Design review of an antibody Fv against a DUF982 domain-containing protein

The starting design was an antibody Fv that sat across helices and a connecting loop of a DUF982 domain-containing protein from Hyphomicrobiales. All structures and binding outcomes here were computed, and none was measured.

Target: MTQGWFSRPVEVAVGVAGSIRHISNAQQAVELLTGQWRDAGSVLHGAALRACRRAMTGDVPADNAREAFISAAREAHVLIE

Starting design: VH: QVQLQESGPGLVKPSETLSLTCTVSGFIDEDDEFHWVRQAPGKGLEWLGVIYVDGGTNYNTPFTSRLTISVDTSKNQFSLKLSSVTAADTAVYYCARGGVGPLEHWGQGTLVTVSS VL: EIVLTQSPDFQSVTPKEKVTITCRASQSVASDLHWYQQKPDQSPKLLIKHATTLVSGIPSRFSGSGSGTDFTLTINSLEAEDAATYYCQQALSGLVTFGQGTKLEIK

Modelled complex:
Amino acid sequence: MTQGWFSRPVEVAVGVAGSIRHISNAQQAVELLTGQWRDAGSVLHGAALRACRRAMTGDVPADNAREAFISAAREAHVLIE
Amino acid sequence: QVQLQESGPGLVKPSETLSLTCTVSGFIDEDDEFHWVRQAPGKGLEWLGVIYVDGGTNYNTPFTSRLTISVDTSKNQFSLKLSSVTAADTAVYYCARGGVGPLEHWGQGTLVTVSS
Amino acid sequence: EIVLTQSPDFQSVTPKEKVTITCRASQSVASDLHWYQQKPDQSPKLLIKHATTLVSGIPSRFSGSGSGTDFTLTINSLEAEDAATYYCQQALSGLVTFGQGTKLEIK
């Protein structure tokens, strides 16, 4: 098992203050996706969670999980572009 | 080795419900994804939807009002119901198993004809 | 919706020649792009997963390349048995789409 390291981090706003967090791997993405997620249960949220978990097992390329996570973060309005 | 086999009626009357079952031989693990894909005669592949082992589903947008996919893990089966069929629903229906994006294993397909 | 557009729709090819088929995605799919072969009256068969990974049991004359939006399937030395229709597919968003298909015939 690996953490599923991304080729580049994803920046997201978290918490009520909107603090910027750098998400560098699939494990960190899973922690965020399973916490307080604005659009929990959406198609994009589910796709990101499944892709990130499988990146940790080596079944999905980590950057595919990164792209899926970006799409979910954009939907949730937490992605920092 | 995983094998998939579609079963159900080959002929369905317009306005009725098309109902198919896919039987999976072999082990089903928690990461399995089960898909339905169809192909009208002479046409390309059209994805209908997916069901996960936990019962969650995603449906292709044109089918969200007519399509139900369900799973019965005690029987190693998943099923398709497509309501209010027309001649446009005439196709070969495939079930497929995937896990991480690609659809790795496919059934042989079953032709369903909607006679008008 | 992510649209996959293949090129060409149809190609008549000579045995032993190199063949390329392209697939363009309407937005980035990273490497979530998979290739299938379908022969008449058969179900599709997975050839390449994740853009570049050859599936076990598939002949090495098949290869895939690309990332993001532009992808290529290559058959380096075409054999008669390769006459088929080829499809690309993505599932990055959790909704699956296929390209429209590319039919190869042998001269």

Numbering is sequential along each chain. Heavy-chain Asp31, Glu33 and Gly99 made polar contacts with target Arg54, heavy-chain Tyr52 hydrogen-bonded to target Arg50, and heavy-chain Val100 lay against target Arg54, Asp59 and Val60. Light-chain Ala30, Ser31, Asp32 and Leu92 gathered around target Asn64, and light-chain His50 rested on target Pro61. Heavy-chain Asn58 and light-chain Leu95 met target Val43. Each design was made from the best so far, called the parent.

The light-chain D32Y design lost heavily to the parent on predicted affinity. Asp32 had made a backbone hydrogen bond with target Asn64. The variant could not be placed reliably, so its contacts offer no explanation.

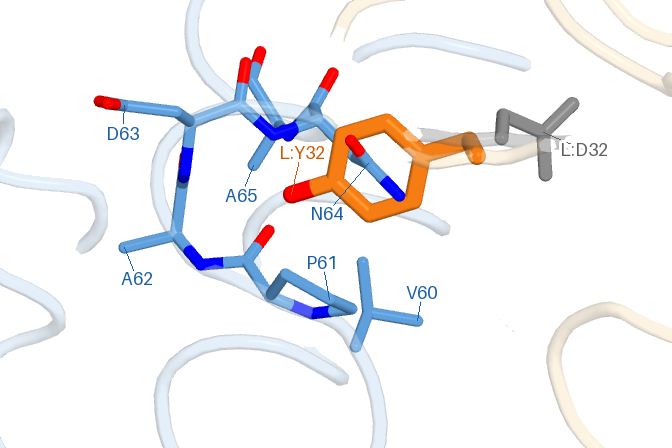
Light-chain D32Y laid onto the parent's pose near target Val60 to Ala65, with the old side chain gray, the new one orange and target residues blue. Only one of the repeated predictions is pictured each time, with dashes for its possible hydrogen bonds; only those that persist from model to model count as bonds in the text.

Light-chain H50L + L92Y made the Fv a far poorer predicted binder. The pose changed: Leu50 lost histidine's contact with target Pro61, and Tyr92 lay against target Val30 instead of Asn64, Glu67 and Ala68. Either change could have been responsible.

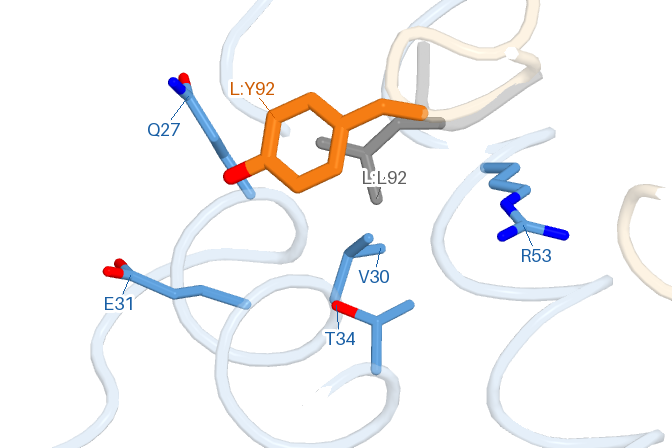
Light-chain L92Y near target Gln27, Val30 and Glu31, with the parent laid onto the new pose.

Heavy-chain D31H + light-chain A30G fell far short of the parent in modelled binding. Asp31 had bonded to target Arg54, and Ala30 had touched target Asn64 and Glu67. No dependable pose emerged to show which mattered.

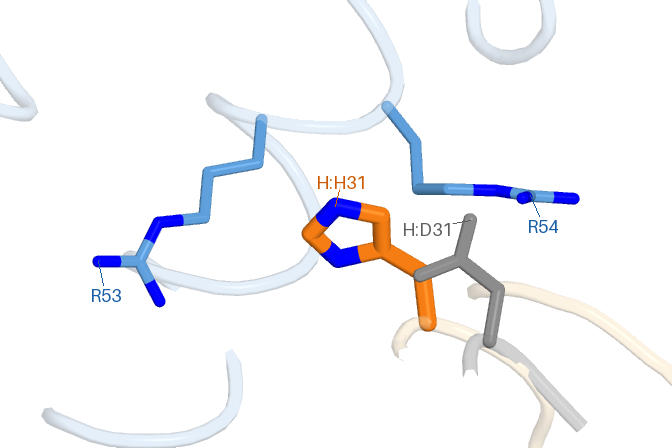
Heavy-chain D31H beside target Arg53 and Arg54.

The computed outcome for heavy-chain Y52W + light-chain L92Q was a loss. Trp52 still leaned on target Arg50 but lacked tyrosine's hydrogen bond. Gln92 only grazed target Glu67, where leucine had covered Asn64, Glu67 and Ala68. New heavy-chain contacts elsewhere apparently did not compensate.

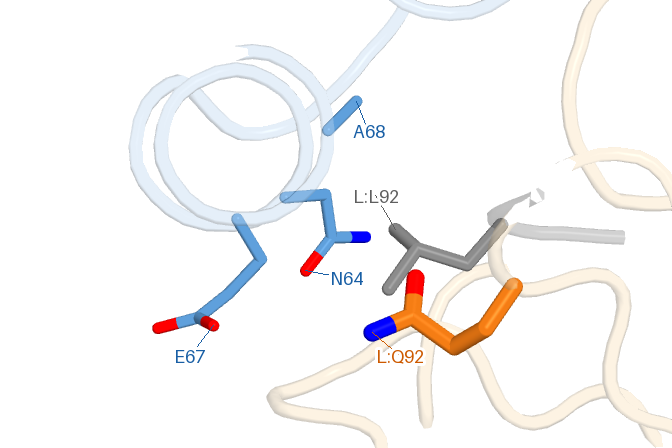
Light-chain L92Q with target Asn64, Glu67 and Ala68.

Heavy-chain G99D + light-chain S31T was predicted to come out ahead, and became the parent. In CDR-H3, Asp99 replaced a backbone hydrogen bond to target Arg54 with a salt bridge, despite lying near the like-charged target Asp59. Thr31 kept serine's bonds to target Asn64. The salt bridge seems the likelier cause, though neighbouring contacts also shifted and the changes came together.

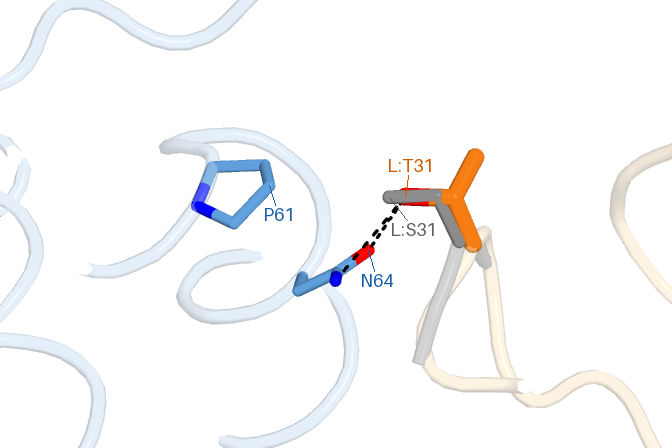
Light-chain S31T with target Pro61 and Asn64.

With heavy-chain D99F + light-chain H50S, predicted binding was weaker than the parent's. Phe99 rested on target Asp59 and gave up the salt bridge to Arg54, while the small Ser50 no longer held target Pro61. Heavy-chain Glu33 paired with target Arg54 instead, apparently without making up the difference.

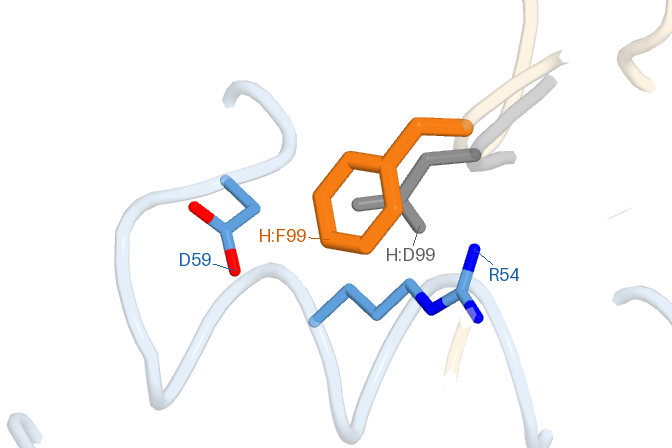
Heavy-chain D99F with target Arg54 and Asp59.

The heavy-chain Y52D + light-chain S93K design lost on predicted affinity. Asp52 hardly reached target Arg50, which tyrosine had both covered and hydrogen-bonded. Lys93 gained contact with target Leu44 and a hydrogen bond to Ser71. Tyrosine's reach may therefore have mattered more than a complementary charge.

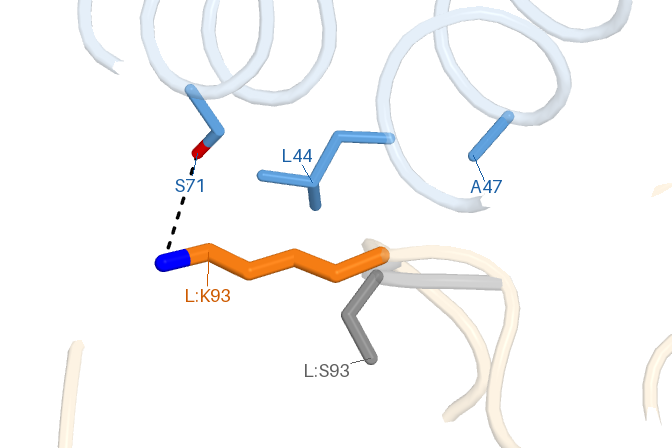
Light-chain S93K with target Leu44, Ala47 and Ser71.

Light-chain T31S + S93T gave a better predicted binder, and both changes were carried forward. The restored Ser31 kept its bonds to target Asn64, and light-chain Asp32 regained a backbone bond there. In CDR-L3, Thr93 settled against target Leu44, which serine had only brushed. Its extra methyl plausibly suited that nonpolar neighbour, though the credit cannot be divided.

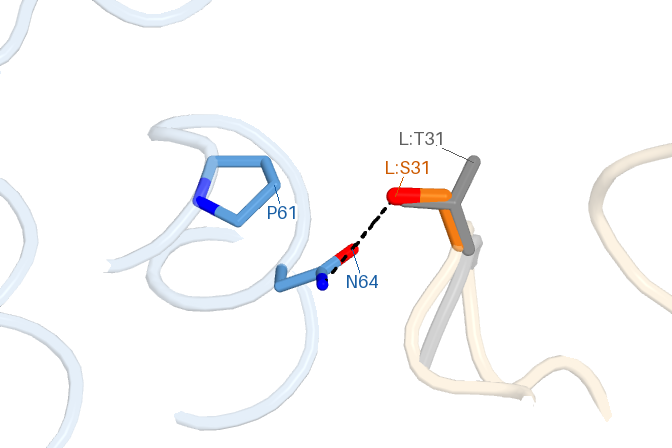
Light-chain T31S with target Pro61 and Asn64.

Heavy-chain E33G + V100A underperformed the parent in modelled binding. Val100 had fitted among target Arg50, Ala51, Arg54 and Val60, whereas alanine only skimmed Val60. Gly33 gave up a marginal contact with target Arg50. The missing valine bulk is the more obvious explanation, although glycine might also have loosened CDR-H1.

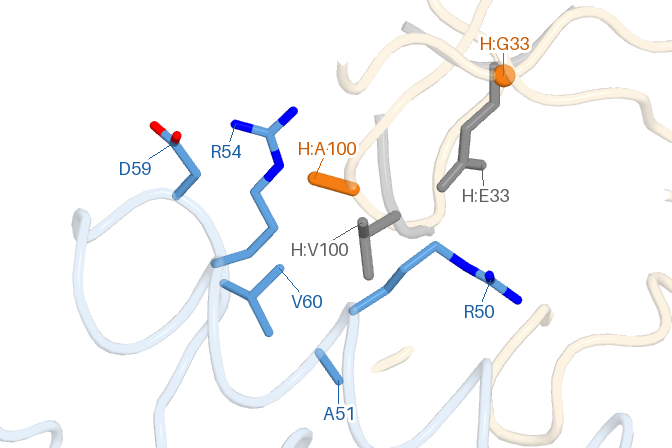
Heavy-chain E33G + V100A with target Arg50, Ala51, Arg54, Asp59 and Val60.

The predicted result for heavy-chain V100T + light-chain T93S was a wash, and the parent stayed. Thr100, shaped much like valine, kept target Ala51, Arg54 and Val60 but not Arg50. Ser93 loosened the contact with target Leu44. Shape at position 100 appeared to matter more than strict hydrophobicity.

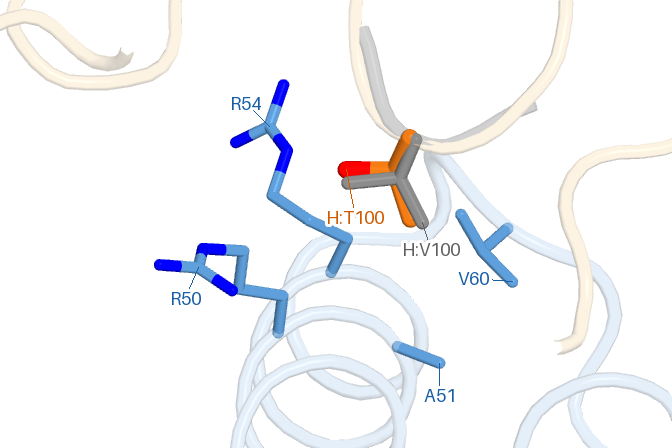
Heavy-chain V100T with target Arg50, Ala51, Arg54 and Val60.

Heavy-chain N58L + light-chain V29H was predicted to fall far behind the parent. Leu58 met target Val43 as asparagine had, and position 29 remained marginal to the interface. Light-chain Ala30 shifted from target Glu67 to Asp63, and light-chain Leu92 lost target Asn64. Histidine may have distorted CDR-L1, but these modest shifts do not explain so large a loss.

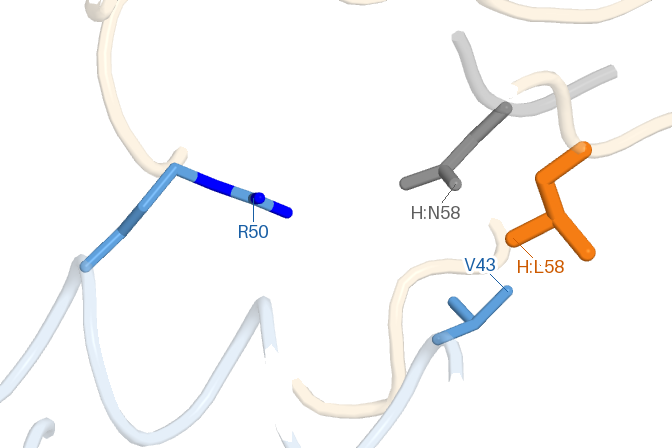
Heavy-chain N58L with target Val43 and Arg50.

With light-chain S31Y, computed binding was stronger, and this design became the parent. Tyr31 gave up serine's side-chain hydrogen bond to target Asn64, kept the backbone one, and lay against target Pro61 and Asp63. This lone change earned the credit, probably because an aromatic ring packs well against proline.

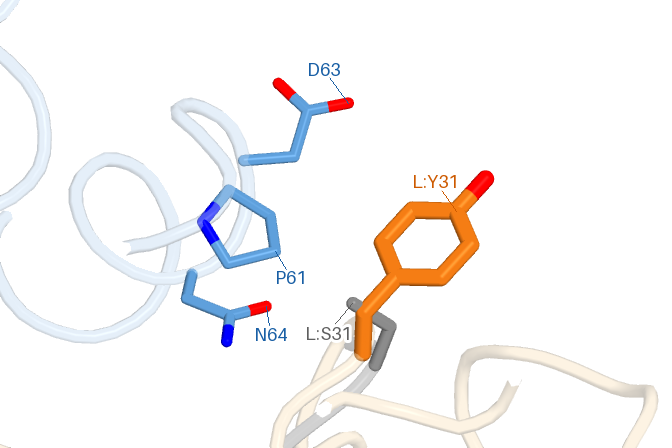
Light-chain S31Y with target Pro61, Asp63 and Asn64.

The heavy-chain D99P + light-chain Y31P design lost by a wide margin on predicted affinity and had no trustworthy pose. Proline could supply neither Asp99's charge for target Arg54 nor Tyr31's aromatic surface for target Pro61 and Asp63. It also restricts the backbone and lacks an amide hydrogen, so either loop may have been disrupted.

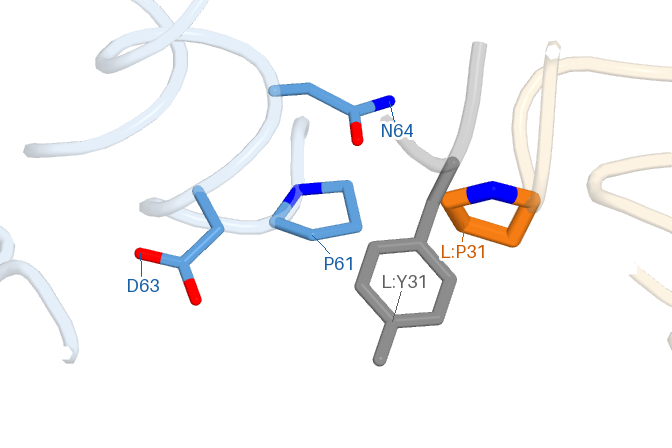
Light-chain Y31P with target Pro61, Asp63 and Asn64.

Heavy-chain D31Y + light-chain A30S gave an equivalent predicted binder and was not kept. Heavy-chain Tyr31 stayed against target Arg54 but lost the salt bridge that aspartate made in the parent. Ser30 retained alanine's contacts and added hydrogen bonds to target Asn64 and the Asp63 backbone. The effects may have cancelled, or both may have been small.

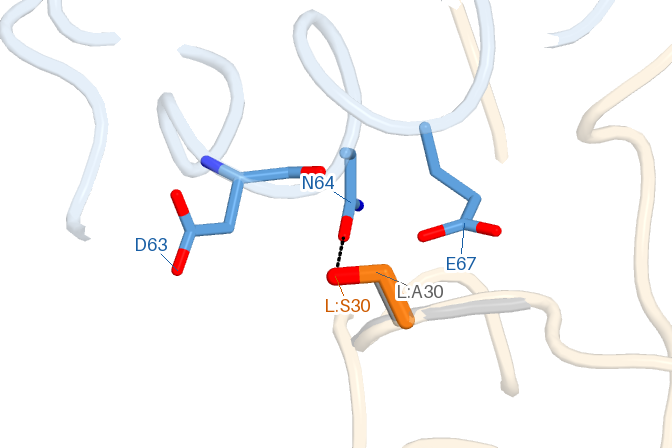
Light-chain A30S with target Asp63, Asn64 and Glu67.

Light-chain Y31S + T93S underperformed the parent in computed binding. Ser31 recovered its side-chain bond to target Asn64 but left Pro61 and Asp63, and Ser93 scarcely reached target Leu44. This agreed with the earlier preference for tyrosine at light-chain position 31, while leaving threonine's share uncertain.

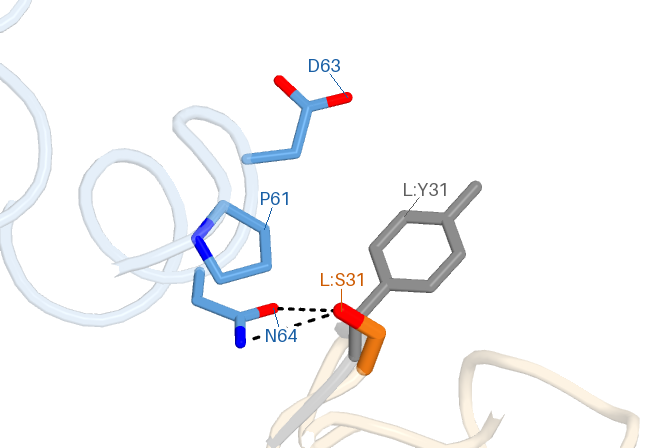
Light-chain Y31S with target Pro61, Asp63 and Asn64.

The predicted outcome for heavy-chain D99G + light-chain A30S was a loss. Gly99 gave up the salt bridge to target Arg54 and made no lasting contact, while Ser30 again bonded to target Asp63 and Asn64. Since A30S had also appeared in a design that tied, removing Asp99 was the likelier cause.

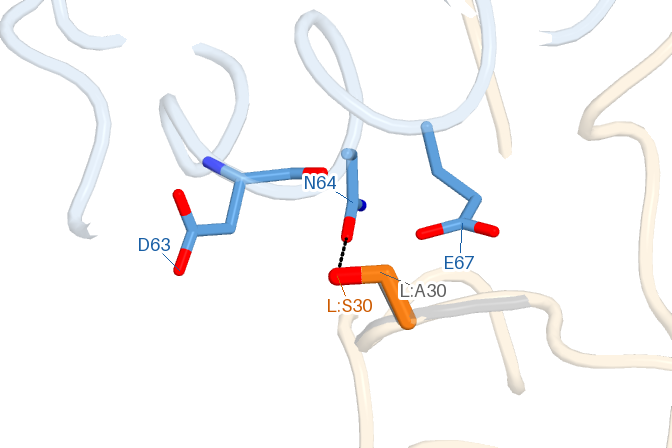
Light-chain A30S beside target Asp63, Asn64 and Glu67.

The best design overall carried heavy-chain G99D + light-chain S31Y + light-chain S93T. It was predicted to bind far better than the starting design, with a confidently modelled interface.

Final design: VH: QVQLQESGPGLVKPSETLSLTCTVSGFIDEDDEFHWVRQAPGKGLEWLGVIYVDGGTNYNTPFTSRLTISVDTSKNQFSLKLSSVTAADTAVYYCARGDVGPLEHWGQGTLVTVSS VL: EIVLTQSPDFQSVTPKEKVTITCRASQSVAYDLHWYQQKPDQSPKLLIKHATTLVSGIPSRFSGSGSGTDFTLTINSLEAEDAATYYCQQALTGLVTFGQGTKLEIK

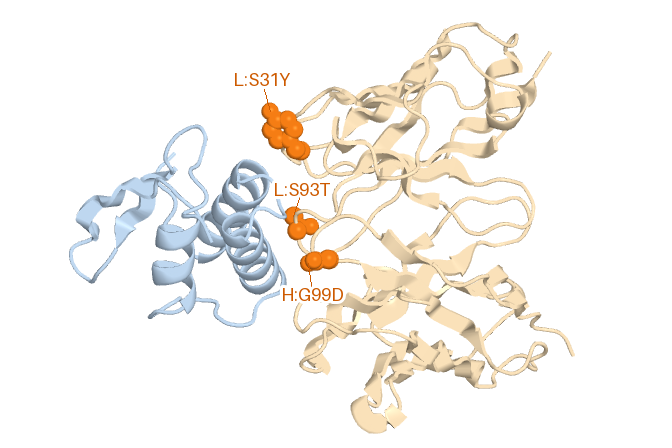
The final complex, with the target pale blue, the binder pale orange and the side chains that differ from the start as orange spheres.

The predictions favor a binder that meets the target's arginines with both charge and packing. Target Arg54 is best served by aspartate at heavy-chain position 99, with heavy-chain Asp31 a seemingly more replaceable partner. Heavy-chain position 100 suits a branched side chain of valine's size, and position 52 suits tyrosine, whose ring and hydroxyl can both engage target Arg50.

On the light chain, the clearest preference is for tyrosine at position 31, over target Pro61 and Asp63, with Asp32 retained beside target Asn64. Light-chain His50 on target Pro61, Leu92 on target Asn64, Glu67 and Ala68, and Thr93 on target Leu44 also look worth keeping, though that evidence comes from paired changes. The predictions argue against tyrosine at light-chain position 32. With the same caution about pairs, they discourage proline at heavy-chain 99 or light-chain 31, histidine at light-chain 29, glycine at light-chain 30, and smaller side chains at heavy-chain 52 or 100.